# Side chains at a minibinder interface with a Nocardioides TLP18.3 family protein

The target is the Nocardioides protein annotated as "TLP18.3, Psb32 and MOLO-1 founding protein of phosphatase", or possibly one domain of it.

Target sequence: MGSERARSADLDVTPEAAFQAALGVAQHEKKYEIRAVHNEGQALIIRQKTKALSWPKVIMLRVHQNGSGSSVNVFVQNIPGGPTALLDGVFNGKIAEKYLTGIQGTLDGTVTAPATAVTSHYVRDDGSESPWDDPDELPEF

Starting minibinder, 64 residues: MTNEEIMEKYGLTEEERRLFRKFADLPSFKRNIGWLISQRNYLPKEEMAELIRRAIRRQKRRNQ

Here is the predicted structure of the unmutated complex.
Amino acid sequence: MGSERARSADLDVTPEAAFQAALGVAQHEKKYEIRAVHNEGQALIIRQKTKALSWPKVIMLRVHQNGSGSSVNVFVQNIPGGPTALLDGVFNGKIAEKYLTGIQGTLDGTVTAPATAVTSHYVRDDGSESPWDDPDELPEF
Amino acid sequence: MTNEEIMEKYGLTEEERRLFRKFADLPSFKRNIGWLISQRNYLPKEEMAELIRRAIRRQKRRNQ
Repeated sequence: MGSERARSADLDVTPEAAFQAALGVAQHEKKYEIRAVHNEGQALIIRQKTKALSWPKVIMLRVHQNGSGSSVNVFVQNIPGGPTALLDGVFNGKIAEKYLTGIQGTLDGTVTAPATAVTSHYVRDDGSESPWDDPDELPEF
Repeated sequence: MTNEEIMEKYGLTEEERRLFRKFADLPSFKRNIGWLISQRNYLPKEEMAELIRRAIRRQKRRNQ
């Protein structure tokens, strides 16, 4: 049984507004390190900092059009090449759910997390930046 | 979804299935497929199939 988990939420705002809320959440939490942004594709990749019981996680988020509104899909997995733990699936699901709750809080005004615009890019492990050209192909960090 | 379910659902050809199975345990390929599959409820089936085929073709070129 794999430890990856995905959660999604249907939202009554535009995809652009949902993406800005998602970006704002990432920019306003110390535990979130933004590793990739694709503005047109409305995709984010975030590294969540280490917790005592598990290794760092990768949060991969994409916003899609959904009728007149939007949907946010959050896919969480262990950092590539890192060790695994028995409860990773439970932790990864809770991480995805918490991110979605953060987005919803930003949209309904209960959380203050305004986004700051950034250009589409990804950050390699050596700290260098590169263009992220295709949101359907994950970067090699 | 299992790898066999993915290949069947998206109508991969026998050559595409052979390559999919060859690449299935490569970490970067597996993660990219997981990324695409996680979005399947929000993309047309035909678009999903094309994205999976593109991932296979990209991995094939990387292995040459």

Every structure and outcome here is a computed prediction, not an experimental measurement.

## The target's acidic loop and the neighboring strands

The first variant is R62G. Binder Arg62, on helix 4, forms a salt bridge with target Glu140. For the binder in complex with the target, R62G is predicted to reduce affinity. Glycine makes no lasting contact, so the likely cost is the missing charge pair, although glycine can also loosen a helix. The starting design remains the parent, the best design so far and the one on which the next variant is built.

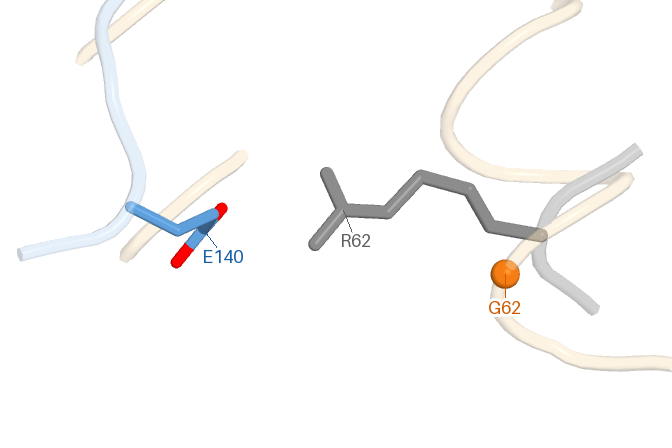
R62G near target Glu140, with the old side chain in gray, the new one in orange and target residues in blue. Throughout, dashed lines are the polar contacts of just the one model drawn; some don't hold up in repeat predictions, and the text doesn't count them.

N32Q+W35F changes helix 3. Binder Asn32 hydrogen-bonds to the backbone of target Asp136 and Leu138. Binder Trp35 lies against target Ala43, Met60, Leu61, Arg62, Asp136 and Leu138, and hydrogen-bonds to the backbone of Pro135. Placed in the parent, the pair seems strongly unfavorable to predicted binding. The model cannot place this variant reliably, so its contacts are unknown. Phenylalanine is smaller than tryptophan and has no side-chain hydrogen-bond donor, which may matter, but this variant alone cannot separate the replacements.

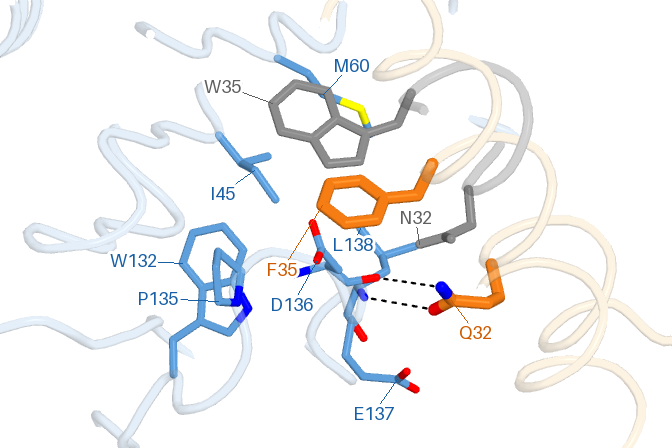
N32Q+W35F with target Ile45, Met60, Trp132 and Pro135 through Leu138.

N32R+L43Q alters the same backbone-binding asparagine along with binder Leu43, a loop residue resting on target His64. For this binder, the pair is expected to hinder binding. Arg32 only grazes target Leu138 and Glu140, and Gln43 scarcely reaches target Arg62 and Asp136. Binder Ser38 also loses its hydrogen bonds to target Asn73. A new salt bridge from binder Arg58 to target Glu140 apparently does not compensate, and either replacement could be responsible.

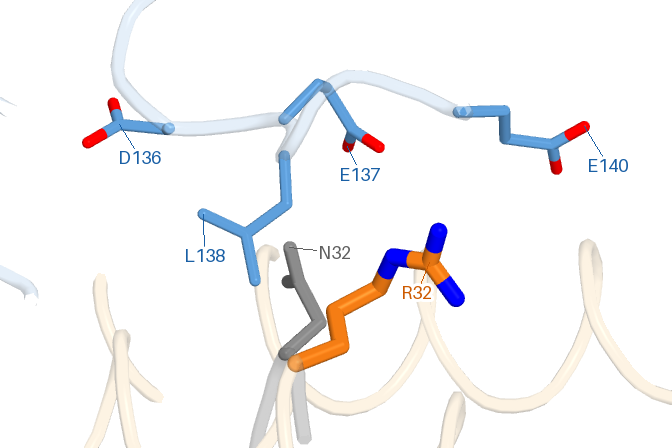
N32R beside target Asp136, Glu137, Leu138 and Glu140.

W35R replaces only the binder tryptophan that spans target Met60 on a strand and Leu138 in the acidic loop. In the modelled complex, this is a strongly affinity-reducing change. No dependable pose emerges. A flexible, charged side chain probably cannot substitute for a broad ring on this partly nonpolar surface, even with acidic residues nearby.

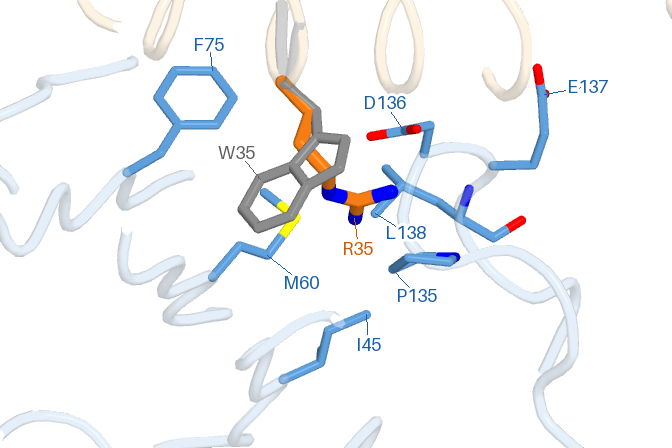
W35R laid onto the parent's pose, with target Ile45, Met60, Phe75 and Pro135 through Leu138.

N32Q alone adds a methylene to the binder amide that holds the backbone of target Asp136 and Leu138. In the parent, it seems favorable to predicted binding, and it is carried forward. Gln32 keeps those hydrogen bonds while other contacts shift: binder Arg58 reaches the backbone of target Leu138, binder Tyr42 trades target Ser8 for Asp10, and binder Ser38 loses its bonds to target Asn73. These mixed changes do not clearly explain the gain. The result does point to W35F as the likelier problem in N32Q+W35F.

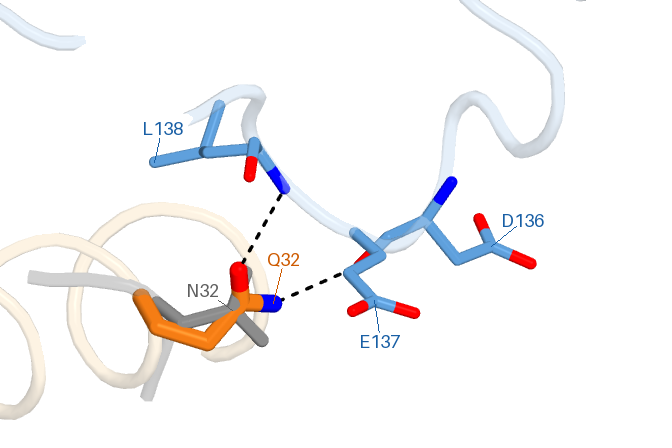
N32Q beside target Asp136, Glu137 and Leu138.

## The binder loop against the target's strands

Y42S replaces a binder tyrosine that now hydrogen-bonds to target Asp10 and Ser71 and lies against His64, Ser71 and Asn73. For this binder, Y42S is predicted to help binding, and it joins the parent. Ser42 still touches target His64 and hydrogen-bonds to Ser71 and Asn73. A hydroxyl held close to the binder backbone may suit these polar strand residues better than one at the end of a bulky ring.

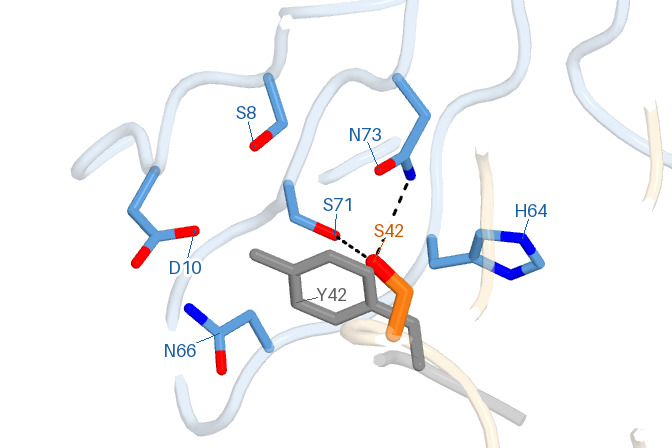
Y42S among target Ser8, Asp10, His64, Asn66, Ser71 and Asn73.

## Helices 3 and 4 along the acidic loop

L51K+R58N changes helix 4. Binder Leu51 rests on target Asp136, while binder Arg58 forms salt bridges with target Glu137 and Glu140 and bonds to the Leu138 backbone. In complex with the target, the variant is computed to enhance affinity, and it becomes the parent. Lys51 keeps the packing and adds a salt bridge to target Asp136, Asn58 hydrogen-bonds to target Glu137, and binder Arg62 now pairs with that glutamate too. Lysine plausibly suits a carboxylate better than leucine does, but neither replacement is tested alone.

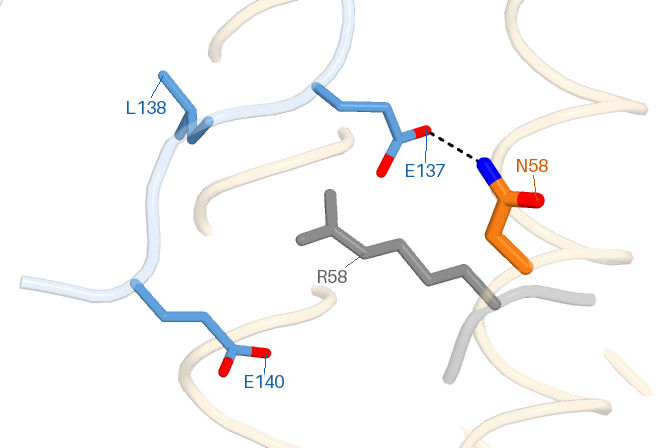
R58N beside target Glu137, Leu138 and Glu140.

Q32W puts a large ring in place of the binder glutamine that touches target Glu137 and bonds to the backbone on either side of it. It appears unfavorable to binding in the prediction. Trp32 lies along target Asp136, Glu137 and Leu138 without those hydrogen bonds, and binder Trp35 loses its bond to target Pro135. Added packing seems a poor exchange for polar contacts with the loop backbone.

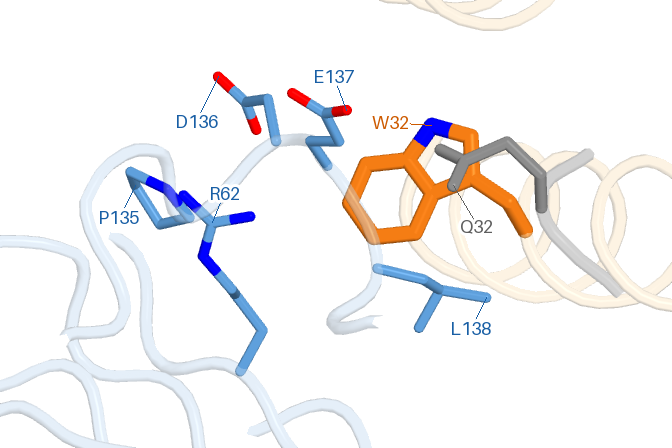
Q32W with target Arg62 and Pro135 through Leu138.

## The contact face of helix 3

Q39N shortens binder Gln39, which hydrogen-bonds to target Arg62 and His64. The replacement is predicted to hinder binding. Asn39 bonds to target His64 and Asn73 but merely touches target Arg62, and binder Ser42 loses its bonds to target Ser71 and Asn73. The longer amide probably reaches the arginine while leaving the neighboring network intact.

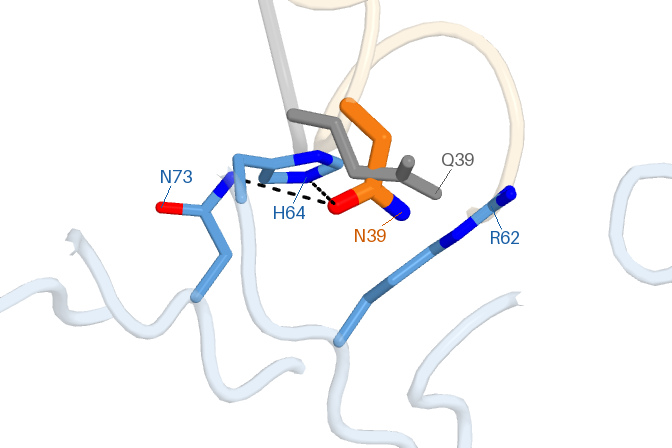
Q39N among target Arg62, His64 and Asn73.

L36H+A55H replaces binder Leu36, which contacts target Asp136, and binder Ala55 on helix 4, which just brushes target Glu137. In the modelled complex, this change reduces affinity. The histidines make much the same contacts and gain no hydrogen bond or salt bridge, while binder Gln39 loses its bond to target Arg62. That indirect loss may contribute, though it cannot be assigned to either histidine.

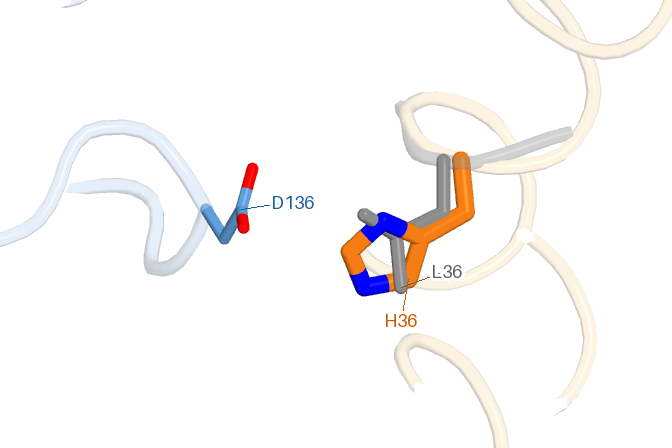
L36H beside target Asp136.

Q32N restores the original asparagine where binder Gln32 holds the backbone of target Asp136 and Leu138. In this parent it seems inconsequential for predicted binding, and glutamine stays. Asn32 makes the same hydrogen bonds and also touches target Glu137. Glutamine's earlier advantage therefore appears to depend on the surrounding residues, which have since changed.

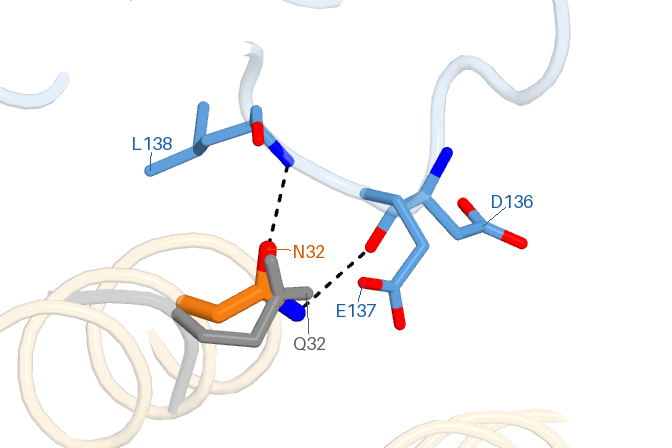
Q32N beside target Asp136, Glu137 and Leu138.

Q32Y+W35M replaces the binder glutamine and tryptophan that bond to the target backbone at Pro135, Asp136 and Leu138. For this binder, the pair is expected to hinder binding. Tyr32 hydrogen-bonds to target Asp136 but only rests against Leu138. Met35 contacts target Met60, Arg62 and Phe75 and no longer reaches the loop. A looser hold on the loop backbone is a plausible cause, to which both replacements may contribute.

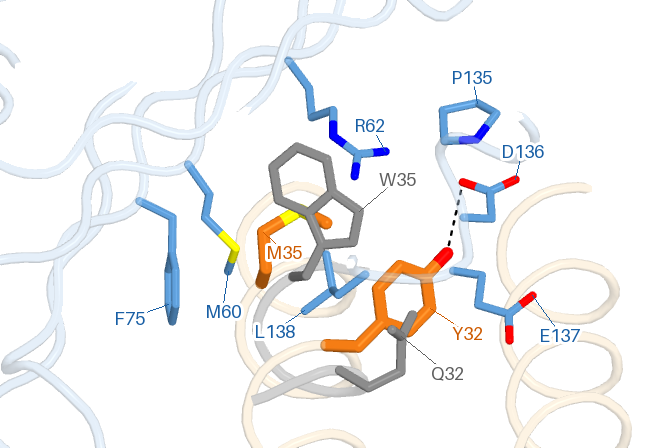
Q32Y+W35M with target Met60, Arg62, Phe75 and Pro135 through Leu138.

Q39M+R54M replaces binder Gln39, the partner of target Arg62 and His64, and binder Arg54 on helix 4, which forms a salt bridge with target Asp134. The computed effect is a reduction in affinity. Met39 lies against target Arg62, His64 and Asn73 without hydrogen bonds, and Met54 has no persistent contact. Both sites lose polar interactions, so either could account for the decline.

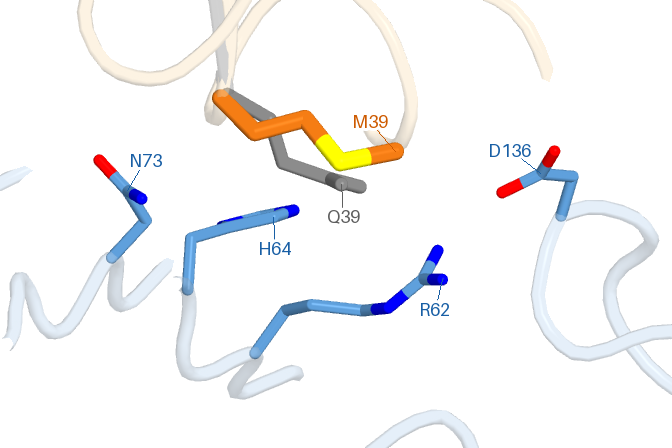
Q39M with target Arg62, His64, Asn73 and Asp136.

Q39A removes the binder amide that bonds to target Arg62 and His64, leaving a methyl group. In the parent, it seems unfavorable to predicted binding. Ala39 bonds to target His64 only through its own backbone, and binder Ser42 loses its packing on target His64 and its bond to Ser71. Together with the asparagine and methionine variants, this suggests that position 39 needs both length and a polar tip.

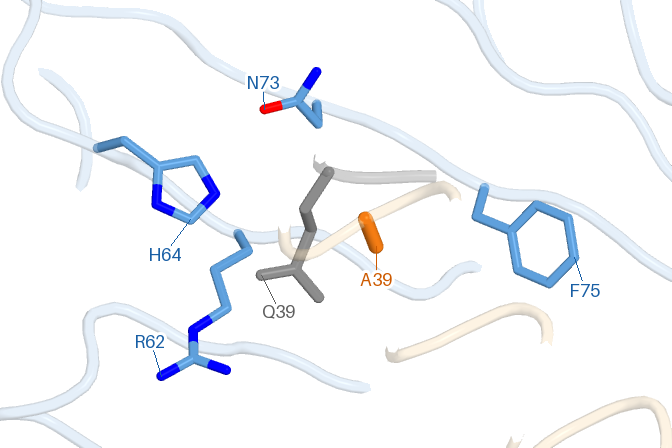
Q39A among target Arg62, His64, Asn73 and Phe75.

## The binder loop and its flanking helices

S42T adds a methyl group to binder Ser42, which touches target His64 and hydrogen-bonds to Ser71 and Asn73. It is predicted to hinder binding severely. Thr42 keeps all these contacts, although binder Leu36 loses touch with target Asp136. The contacts do not explain so large a drop. One possibility is that branching next to the backbone disfavors the binder loop's conformation, a constraint that neither serine nor tyrosine imposes.

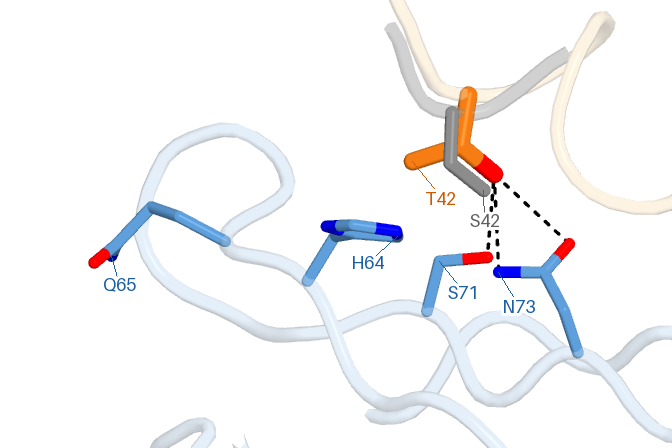
S42T among target His64, Gln65, Ser71 and Asn73.

Q32N+R62K shortens the binder amide on the backbone of target Asp136 and Leu138 and replaces binder Arg62, now paired with target Glu137. In the modelled complex, the variant is affinity-neutral, and the parent is retained. Asn32 keeps the backbone bonds and Lys62 keeps the salt bridge, so each replacement appears to preserve the relevant chemistry.

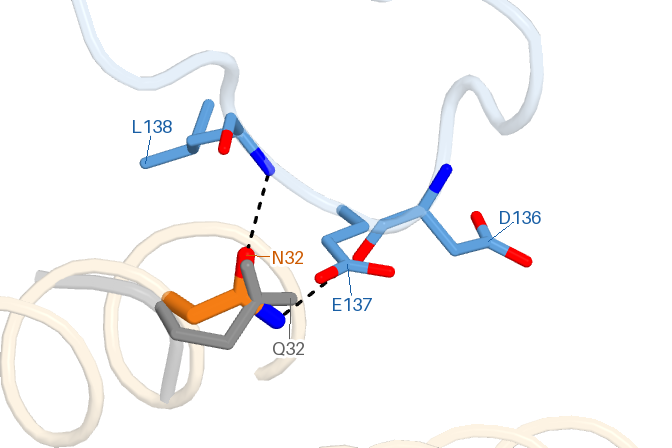
Q32N with target Asp136, Glu137 and Leu138.

W35Y+L43V replaces binder Trp35, which lies between target Met60 and Leu138 and bonds to the Pro135 backbone, and binder Leu43, which rests on target His64. In the parent, the pair seems favorable to predicted binding, and both replacements are kept. Tyr35 contacts target Met60, Phe75, Asp136 and Leu138 and preserves the Pro135 bond, while Val43 stays on target His64. Like tryptophan, tyrosine combines a ring with a hydrogen-bond donor, a combination that phenylalanine, arginine and methionine lack. This may explain why it fits, though the gain could come from either replacement.

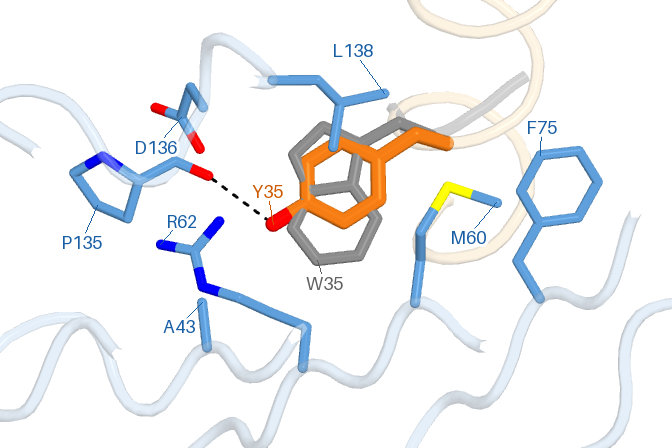
W35Y with target Ala43, Met60, Arg62, Phe75, Pro135, Asp136 and Leu138.

## The interface as a whole

The best design carries N32Q+W35Y+Y42S+L43V+L51K+R58N. It ranks far above the start in predicted binding, and its interface is modelled with confidence.

Final sequence: MTNEEIMEKYGLTEEERRLFRKFADLPSFKRQIGYLISQRNSVPKEEMAEKIRRAIRNQKRRNQ

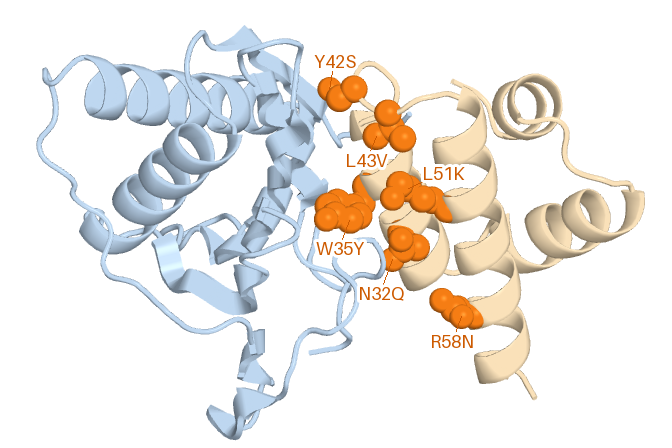
The final complex, with the target in pale blue, the binder in pale orange and side chains that differ from the start as orange spheres.

The predictions favor a binder whose helix 3 joins the target's strands to its acidic loop. At binder position 35, they favor tyrosine or tryptophan, a ring that covers target Met60 and Leu138 and donates a hydrogen bond to the Pro135 backbone. Position 32 suits either amide, glutamine or asparagine, against the backbone of target Asp136 and Leu138. Position 39 does best with glutamine, which reaches target Arg62 and His64. Binder Arg31 also contacts target Gln77 and Pro80, but no variant tests it.

In the binder loop, the predictions favor serine at 42 for target Ser71 and Asn73, and valine or leucine at 43 against target His64. Helix 4 does best with positive or polar partners for the target's Asp134, Asp136 and Glu137, supplied by binder Lys51, Arg54 and Asn58. Arginine or lysine is acceptable at binder position 62, although it is not among the final contacts.

The predictions argue most strongly against arginine at 35 and threonine at 42, and also against tryptophan at 32, shorter side chains at 39 and glycine at 62. Less certainly, because the evidence comes from paired replacements, they disfavor phenylalanine or methionine at 35, arginine or tyrosine at 32, glutamine at 43, histidines at 36 and 55, and methionines in place of the polar side chains at 39 and 54.